Substitutions in a minibinder against a DUF1330 protein

The target is a DUF1330 domain-containing protein from Spirochaetia.

Target sequence: MAVEDLVGLCVTDEALYTKYREGMMPLLEKAGGYFRYDAKIQTELKSPVSHSINRIFIIGFPDQKSRDDFFSNPEYRAVRSEFFDKSVSAVSRLSQYKIEAAPGL

Starting minibinder: DNENVIELTIEELAELAQENAEKLNLPIAVEYDGYRFEILSFLSETEDGDITRYSFAVRFRKLTSPIWSHESLVLQVDSNGEADWYGEF

Here is the predicted structure of the unmutated complex.
């Protein structure tokens, strides 16, 4: 079963965060990962967390092993350390769920 | 924050995870790699050949600082009693 995370971020440096996405995307694709949804938030009307969320997305993988392998990959960790850690002040996993198959993205 | 926290080693956490990772509901802390990690939730159990890996969402701080990061990490322990940590997303 595919595994999907609904994630909310507080992005503090959009240019640097864009470099994170550019660096991680080839690695994500190689792992069979995908974004189901990805949006910038202009105005929050309700939130379960105290920090602001200005980026929200769903990231998915074909199975749990592919997800674990991607996030533990030294190449991903290097990209994250260089760009994500310097551009994001808060991260919330709002939900995680399994689905029977990834949709045709 | 420290009230009722169960202090484990990595080896003790790995043993506990092998017995009941999905039902870990206890306020567990471990010290590893210069950090204090406190378990927030169980994430996954995966197999890689003869090795089973258990992944936990954790909050963390440097052992030299009382200030918790505003980010969570993954702490992974395996059936050999080895550990690693990494960030997500």
């Amino acid at each position: 079963m595919a595994v999907e995370d609904l994630v909310g971020l507080c992005v503090t440096d959009e240019a640097l965060y864009t470099k994170y996405r550019e660096g991680m995307m080839p690695l994500l694709e190689k792992a069979g990962g995908y974004f189901r949804y990805d949006a910038k938030i202009q105005t929050e009307l309700k939130s379960p967390v105290s920090h602001s969320i200005n980026r929200i997305f769903i990231i998915g993988f074909p199975d749990q092993k592919s997800r674990d392998d991607f996030f533990s990959n030294p190449e991903y960790r290097a990209v994250r350390s260089e760009f994500f850690d310097k551009s994001v002040s808060a991260v919330s996993r709002l939900s995680q769920y399994k689905i029977e198959a990834a949709p045709g993205l | 924050d420290n009230e009722n926290v169960i202090e484990l080693t990595i080896e003790e956490l790995a043993e506990l995870a092998q017995e009941n990772a999905e039902k870990l509901n206890l306020p567990i802390a471990v010290e590893y790699d210069g950090y204090r990690f406190e378990i927030l939730s169980f994430l996954s159990e995966t197999e890689d050949g003869d090795i089973t890996r258990y992944s936990f969402a954790v909050r963390f701080r440097k052992l030299t600082s009382p200030i918790w990061s505003h980010e969570s990490l993954v702490l992974q322990v395996d059936s050999n009693g080895e550990a690693d940590w990494y960030g997500e997303f």

All structures and binding effects described here are computed predictions, not experimental measurements.

1. Q: The binder's His70 grazes target Ser89, Ala90 and Val91, and its Tyr86 rests against target Phe71, Ser72 and Arg77. What happens with H70T and Y86K? A: The modelled interface deteriorates, so the starting design stays. The mutant has no reliable placement. Putting a positive lysine in place of a ring beside target Arg77 may be costly, but the two substitutions cannot be judged separately.

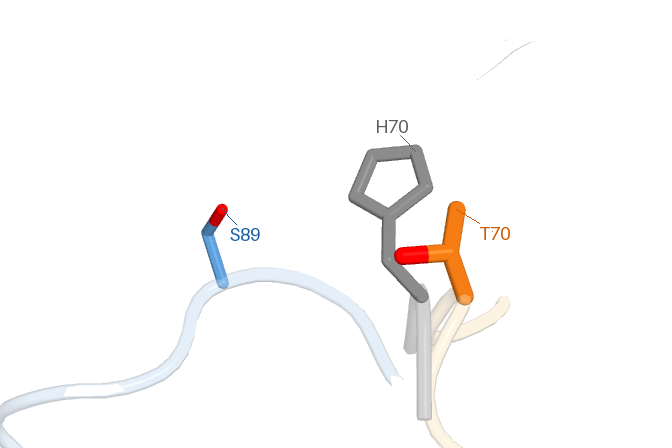
H70T laid onto the earlier pose, with the old side chain gray, the new one orange and target Ser89 blue. In every panel, a dashed line is a polar contact in that particular model; a bond that most other predictions lack is treated as absent in the text.

2. Q: Binder Leu40 has no lasting target contact, while binder Glu71 forms a salt bridge with target Arg80 close to the negative target Asp85. How do L40Y and E71D fare? A: They come out far ahead in the prediction and are carried forward. Asp71 keeps both charged neighbours, Tyr40 brushes target Arg93, and binder Ser72 now packs against target Val91. The shorter acid may let the strand settle closer, though the tyrosine could also be responsible.

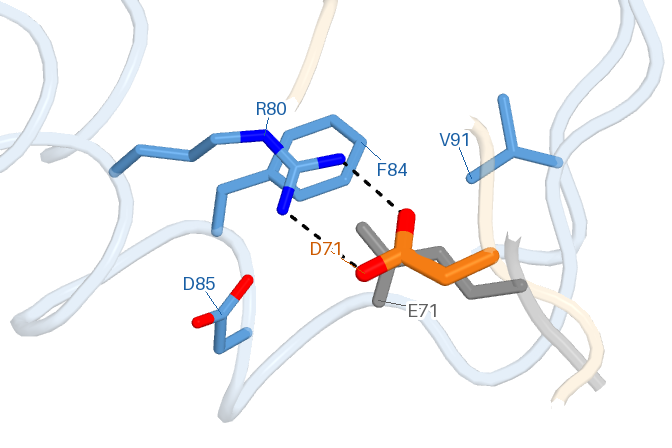
E71D with target Arg80, Phe84, Asp85 and Val91.

3. Q: Binder His70 now lies against target Ala90 and shares a backbone hydrogen bond with target Val91. What does H70N do? A: It is predicted to diminish binding greatly, and no dependable pose emerges. Asparagine has the same backbone groups, so the histidine ring probably helps hold this binder strand against the target's.

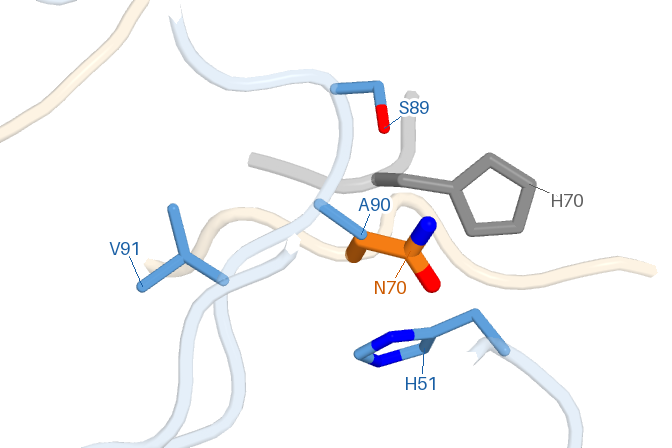
H70N beside target His51, Ser89, Ala90 and Val91.

4. Q: Suppose H70N, at that strand pairing, comes with G87V, where the binder's glycine skims target Phe71, Tyr76 and Arg80. What follows? A: The mutant falls far behind the best design so far in the prediction and cannot be placed with confidence. H70N alone does the same, so this says little about the valine.

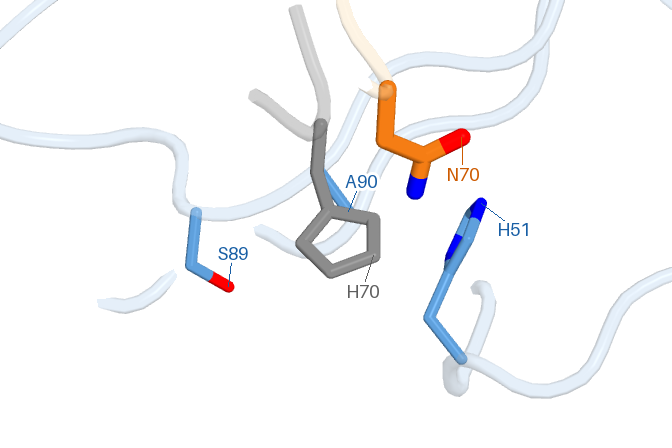
H70N with target His51, Ser89 and Ala90.

5. Q: Binder Pro66 sits in a loop with no steady hold on the target. What if P66S accompanies H70N, next to target Ala90 and Val91? A: The modelled interface deteriorates sharply, and the pose is uncertain. Losing the histidine could account for this, with no sign that the serine compensates.

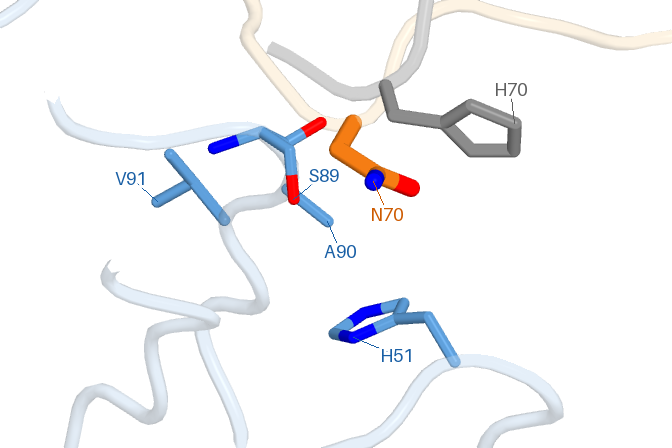
H70N laid onto the earlier pose, near target His51, Ser89, Ala90 and Val91.

6. Q: What about P66S with G87V, replacing the binder's loop proline and the glycine that lightly meets target Phe71, Tyr76 and Arg80? A: Predicted binding is greatly diminished. There is no trustworthy pose to explain why. Proline restricts a backbone and glycine frees it, so either substitution, or the pair, might alter the binder's shape.

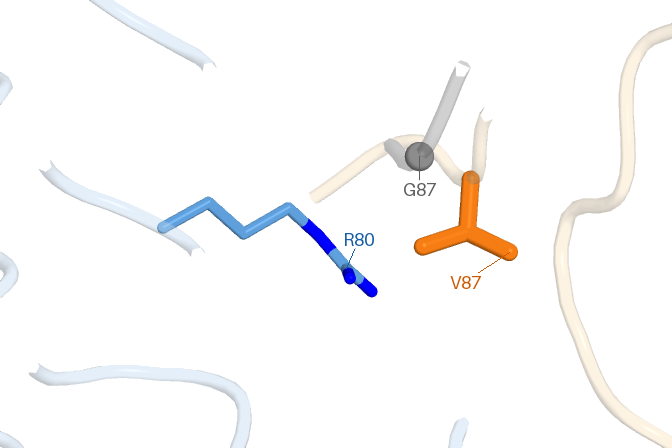
G87V beside target Arg80.

7. Q: Binder Tyr32 makes no regular target contact, and binder Asp71 pairs with target Arg80 near target Asp85. Where do Y32V and D71S lead? A: The modelled interface improves, making this the best design so far. Val32 has no steady contact either, and Ser71 just reaches target Arg93. As the pose shifts, binder Phe60 packs against target Val91, binder Ser69 hydrogen-bonds to that valine's backbone, and binder Asp48 nears the like-charged target Asp69. Binder Ser44 leaves target Gln64 and Asp68, and binder His70 leaves target Ala90. Removing the acid may free the strand to reseat, although neither substitution is tested alone.

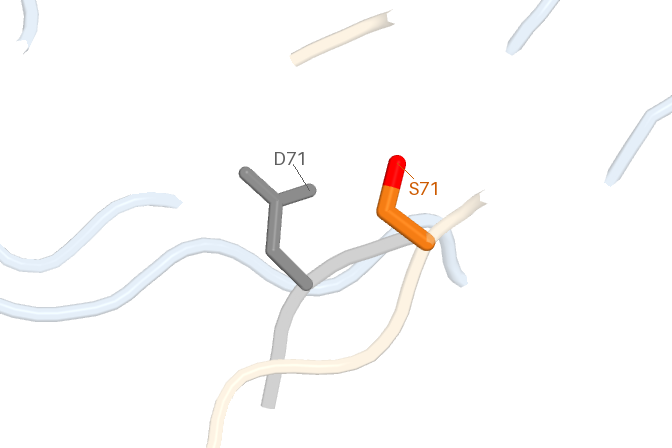
D71S, with the old binder laid onto the new pose and no target residue near enough to draw.

8. Q: Binder His70 now pairs its backbone with target Val91 and Arg93, and both packs against and hydrogen-bonds to target Ser92. How does H70N fare in this setting? A: It comes out far behind in the prediction. Asn70 keeps the Val91 bond and packs on target Ala90, but loses Ser92 and Arg93. The pose shifts, restoring binder Ser44's old contacts and taking binder Phe60 and Ser69 off target Val91. Histidine seems to anchor the newer arrangement.

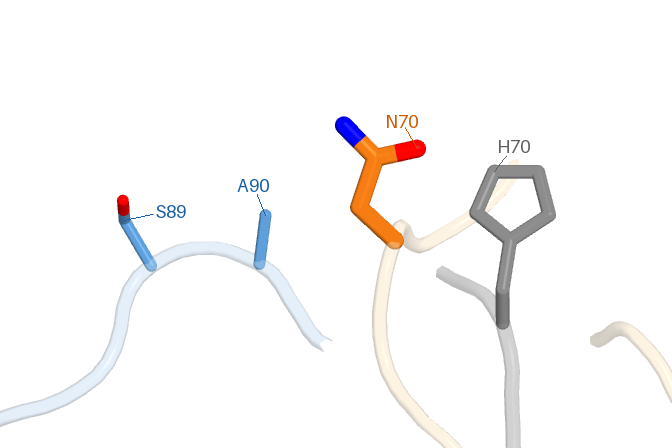
H70N near target Ser89 and Ala90, with the old binder laid onto the new pose.

9. Q: Binder Gly87 at this point only grazes target Arg80. What does G87V do by itself? A: It is predicted to boost binding and is kept. Val87 also only grazes Arg80, while binder Phe89 gains packing on target Arg93 and binder Phe60 loosens from target Val91. Valine favors strands and may steady the binder's last one. Its earlier appearances involve other substitutions and an earlier design, so the benefit probably depends on context.

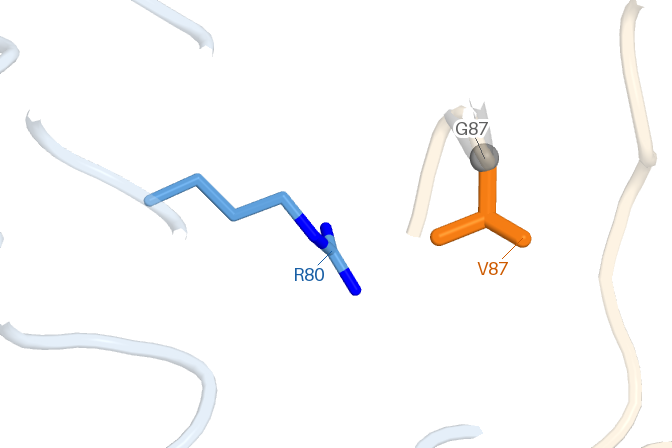
G87V with target Arg80.

10. Q: Binder Glu88 forms salt bridges with target Arg67 and Arg93, lies against target Phe71 and sits near the negative target Asp68. What comes of reversing its charge with E88R? A: The modelled interface deteriorates severely. Arg88 pairs with Asp68 and still touches Phe71, but presses a positive charge against Arg67, and binder Phe89 loses target Asp5 and Arg93. The new salt bridge apparently cannot replace those to the arginines.

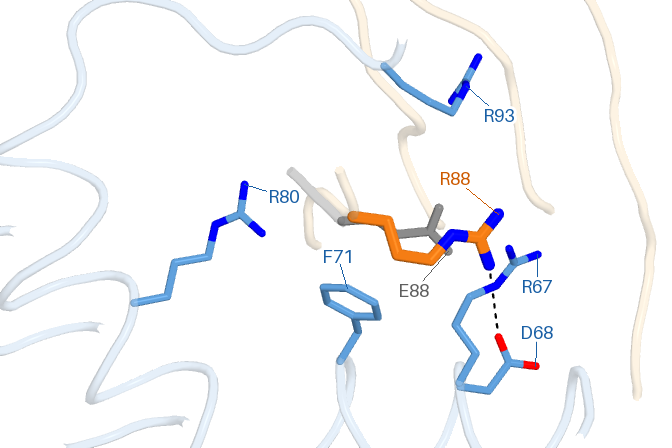
E88R among target Arg67, Asp68, Phe71, Arg80 and Arg93.

11. Q: Binder Arg53 makes glancing contact with target Asp68 and Ser72, as binder Trp68 does with target His51 and Ala90. What is the effect of R53S and W68N? A: The mutant comes out behind in the prediction. Ser53 has no steady contact, and Asn68 keeps the same faint ones. The contacts explain little, though a loose attraction to target Asp68 may be lost.

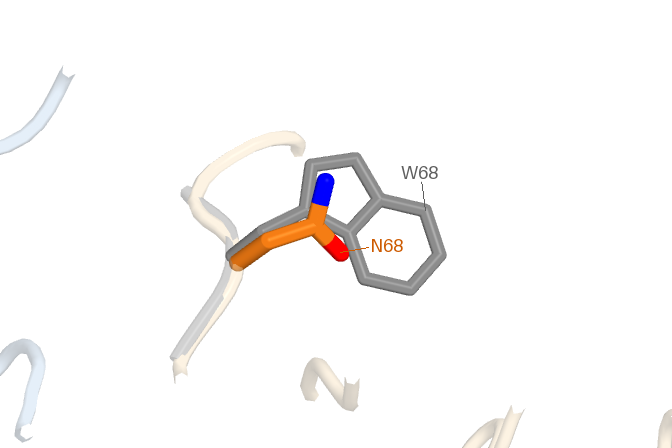
W68N, with no target residue close enough to draw.

12. Q: Binder Tyr54, on the third strand, has no consistent contact with the target. How does Y54W turn out? A: Predicted binding diminishes greatly. Trp54 has no consistent contact either, so the interface offers no explanation. Perhaps the larger ring disturbs the binder's own packing.

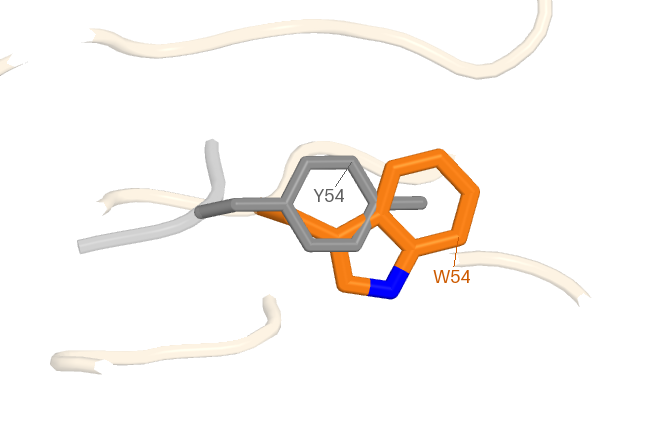
Y54W, with the old binder laid onto the new pose and no target residue within drawing range.

13. Q: Binder Ile67 brushes target His51, Ser89 and Ala90, while binder Glu88 bridges target Arg67 and Arg93. What do I67H and E88F bring? A: The prediction puts this mutant far behind. His67 packs against Ser89, and Phe88 against target Arg67 and Phe71, without salt bridges. Binder Phe89 trades target Asp5 and Arg93 for target Phe84. Given E88R, the missing negative charge is a likely cause, though I67H may contribute.

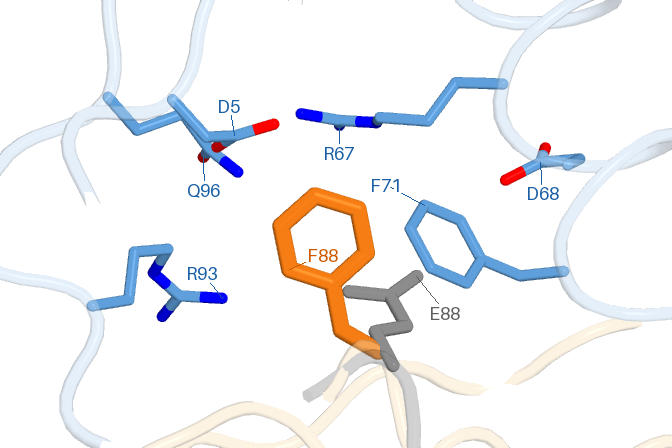
E88F with target Asp5, Arg67, Asp68, Phe71, Arg93 and Gln96.

14. Q: Binder His70 touches target Val49 and Ser92 at the strand pairing, and binder Phe89 nestles among target Asp5, Val7, Ile59, Phe71, Val91 and Arg93. What happens with H70Y and F89V? A: The modelled interface deteriorates. Tyr70 keeps the packing and backbone bonds but loses the hydrogen bond to Ser92. Val89 lies against target Arg80, Phe84 and Val91, its backbone bonding to target Tyr76. Valine seems too short for the largely hydrophobic pocket, but either loss could matter.

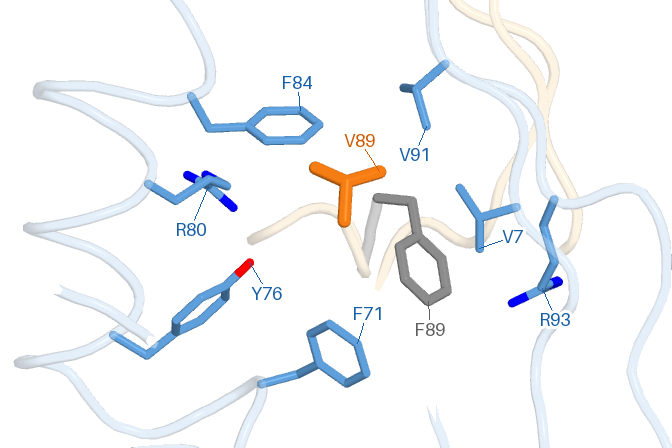
F89V amid target Val7, Phe71, Tyr76, Arg80, Phe84, Val91 and Arg93.

15. Q: Binder Phe60 just reaches target Val91, and binder Lys62 hydrogen-bonds to the backbone of target Asp85. How do F60V and K62A compare? A: They are predicted to diminish binding. Neither new residue keeps a steady contact, suggesting that reach from this strand is useful at one or both positions.

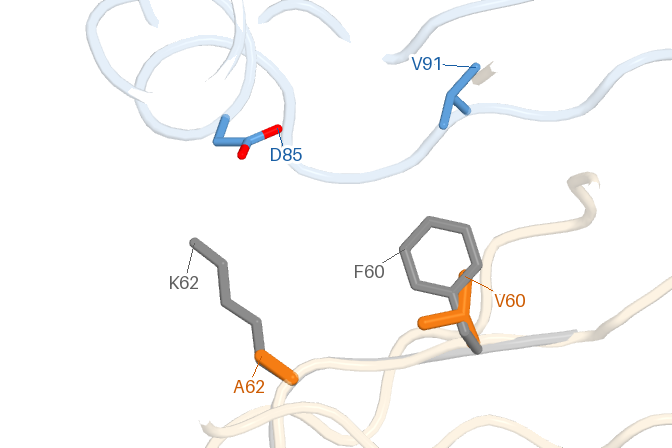
K62A and F60V with target Asp85 and Val91.

16. Q: Binder Tyr86 covers target Phe71, Ser72 and Arg77, and binder Glu88 pairs with target Arg67 and Arg93. What results from Y86N and E88K? A: The mutant lands far behind in the prediction, without a credible pose. Lysine would presumably be repelled by the arginines, and asparagine offers less packing surface than tyrosine, but their shares are unknown.

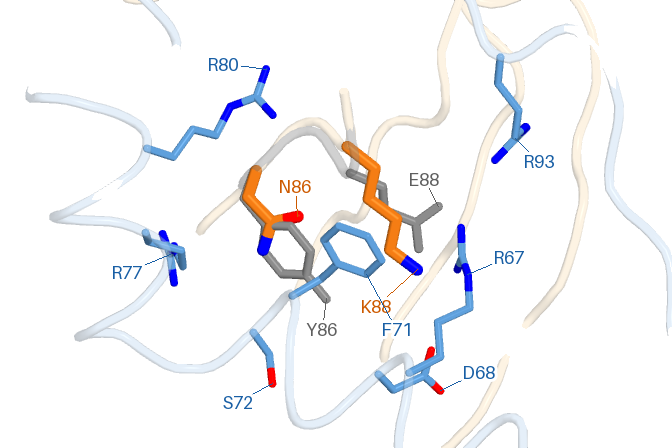
E88K and Y86N laid onto the earlier pose, with target Arg67, Asp68, Phe71, Ser72, Arg77, Arg80 and Arg93.

17. Q: Now H70E replaces the binder's histidine against target Val49 and Ser92, and F89V its ring against target Val7, Ile59 and Phe71. What is the outcome? A: Predicted binding diminishes. Glu70 retains only the backbone bonds to target Val91 and Arg93, while Val89 again sits by target Arg80, Phe84 and Val91. Both F89V mutants lose the pocket contacts, which points to the phenylalanine, yet both also lack His70.

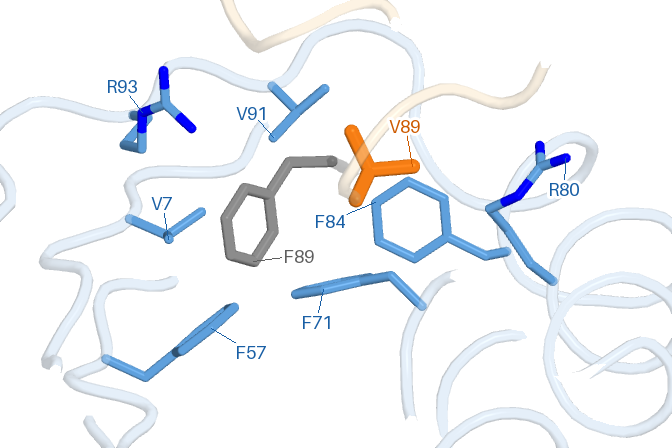
F89V with target Val7, Phe57, Phe71, Arg80, Phe84, Val91 and Arg93.

18. Q: With binder Tyr86 on target Phe71, Ser72 and Arg77, and binder Val87 skimming target Arg80, what do Y86L and V87D do? A: The modelled interface deteriorates greatly. Leu86 keeps Ser72 and Arg77 but misses Phe71. Asp87 gains a salt bridge to Arg80, close to the negative target Asp85, and binder Phe89 gives up target Asp5, Val91 and Arg93 for target Phe84. Lost packing and repulsion may together outweigh the new charge pair.

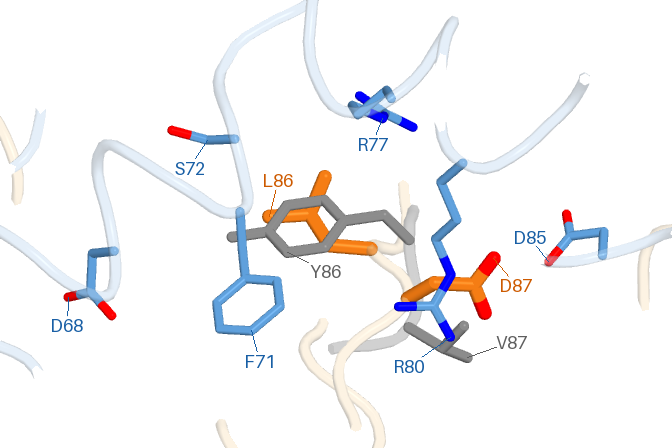
Y86L and V87D with target Asp68, Phe71, Ser72, Arg77, Arg80 and Asp85.

19. Q: Binder Ser69 packs against target Val91 and hydrogen-bonds to its backbone. What does S69V do? A: It comes out far behind in the prediction. Val69 only brushes target Val88, Ser89 and Val91. Binder His70 loses target Ser92 and its backbone bond to target Arg93, although binder Arg53 gains a salt bridge to target Asp68. The serine's hydroxyl probably helps keep the paired strands aligned.

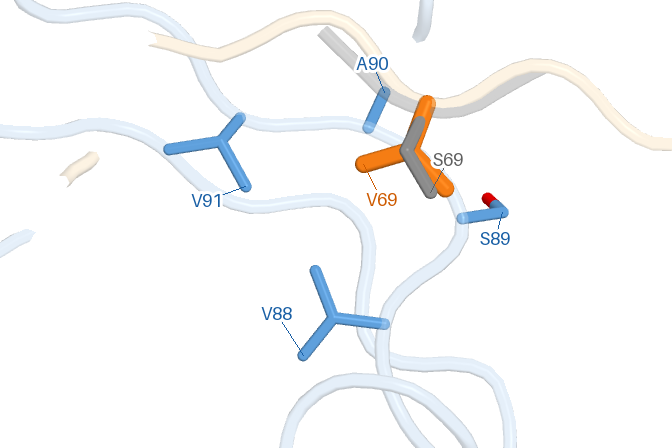
S69V near target Val88, Ser89, Ala90 and Val91, with the old binder laid onto the new pose.

The best design overall is mutant 9, which carries Y32V, L40Y, E71S (by way of E71D) and G87V. It comes out far ahead of the start in the prediction, and its interface is modelled with confidence.

Final sequence: DNENVIELTIEELAELAQENAEKLNLPIAVEVDGYRFEIYSFLSETEDGDITRYSFAVRFRKLTSPIWSHSSLVLQVDSNGEADWYVEF

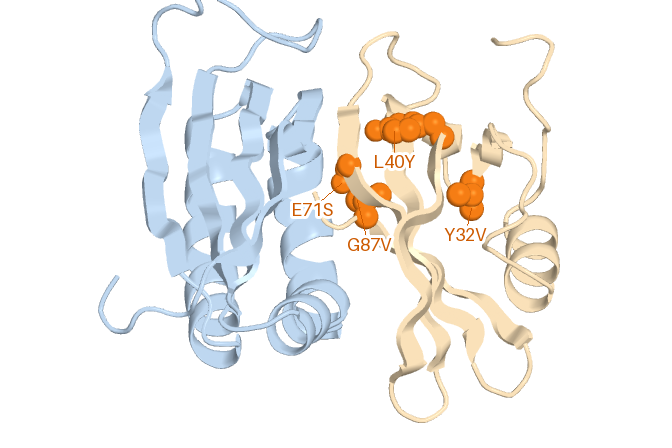
The final complex, with the target pale blue, the binder pale orange and side chains that differ from the start as orange spheres.

What does this target want from a binder? The predictions favor a strand paired with target Val91 to Arg93. On it, binder position 69 suits a small hydrogen-bonding serine, and position 70 a histidine, which both packs against and bonds to target Ser92. They also favor an acid at binder position 88, between target Arg67 and Arg93.

On evidence from paired substitutions only, they prefer aromatic rings at binder positions 86 and 89, with Tyr86 against the target's helical surface and Phe89 in the pocket lined by target Val7, Ile59, Phe71 and Val91. The same caution applies to a neutral serine at binder position 71 and a long lysine at 62. Valine suits binder position 87 in the final setting, and binder Asp84, never varied, supplies a salt bridge to target Arg77.

The predictions disfavor asparagine at binder position 70, valine at 69, a positive or hydrophobic residue at 88, and mutants with smaller side chains at 86 or 89. Even a position without steady target contact calls for care, as tryptophan at binder position 54 shows.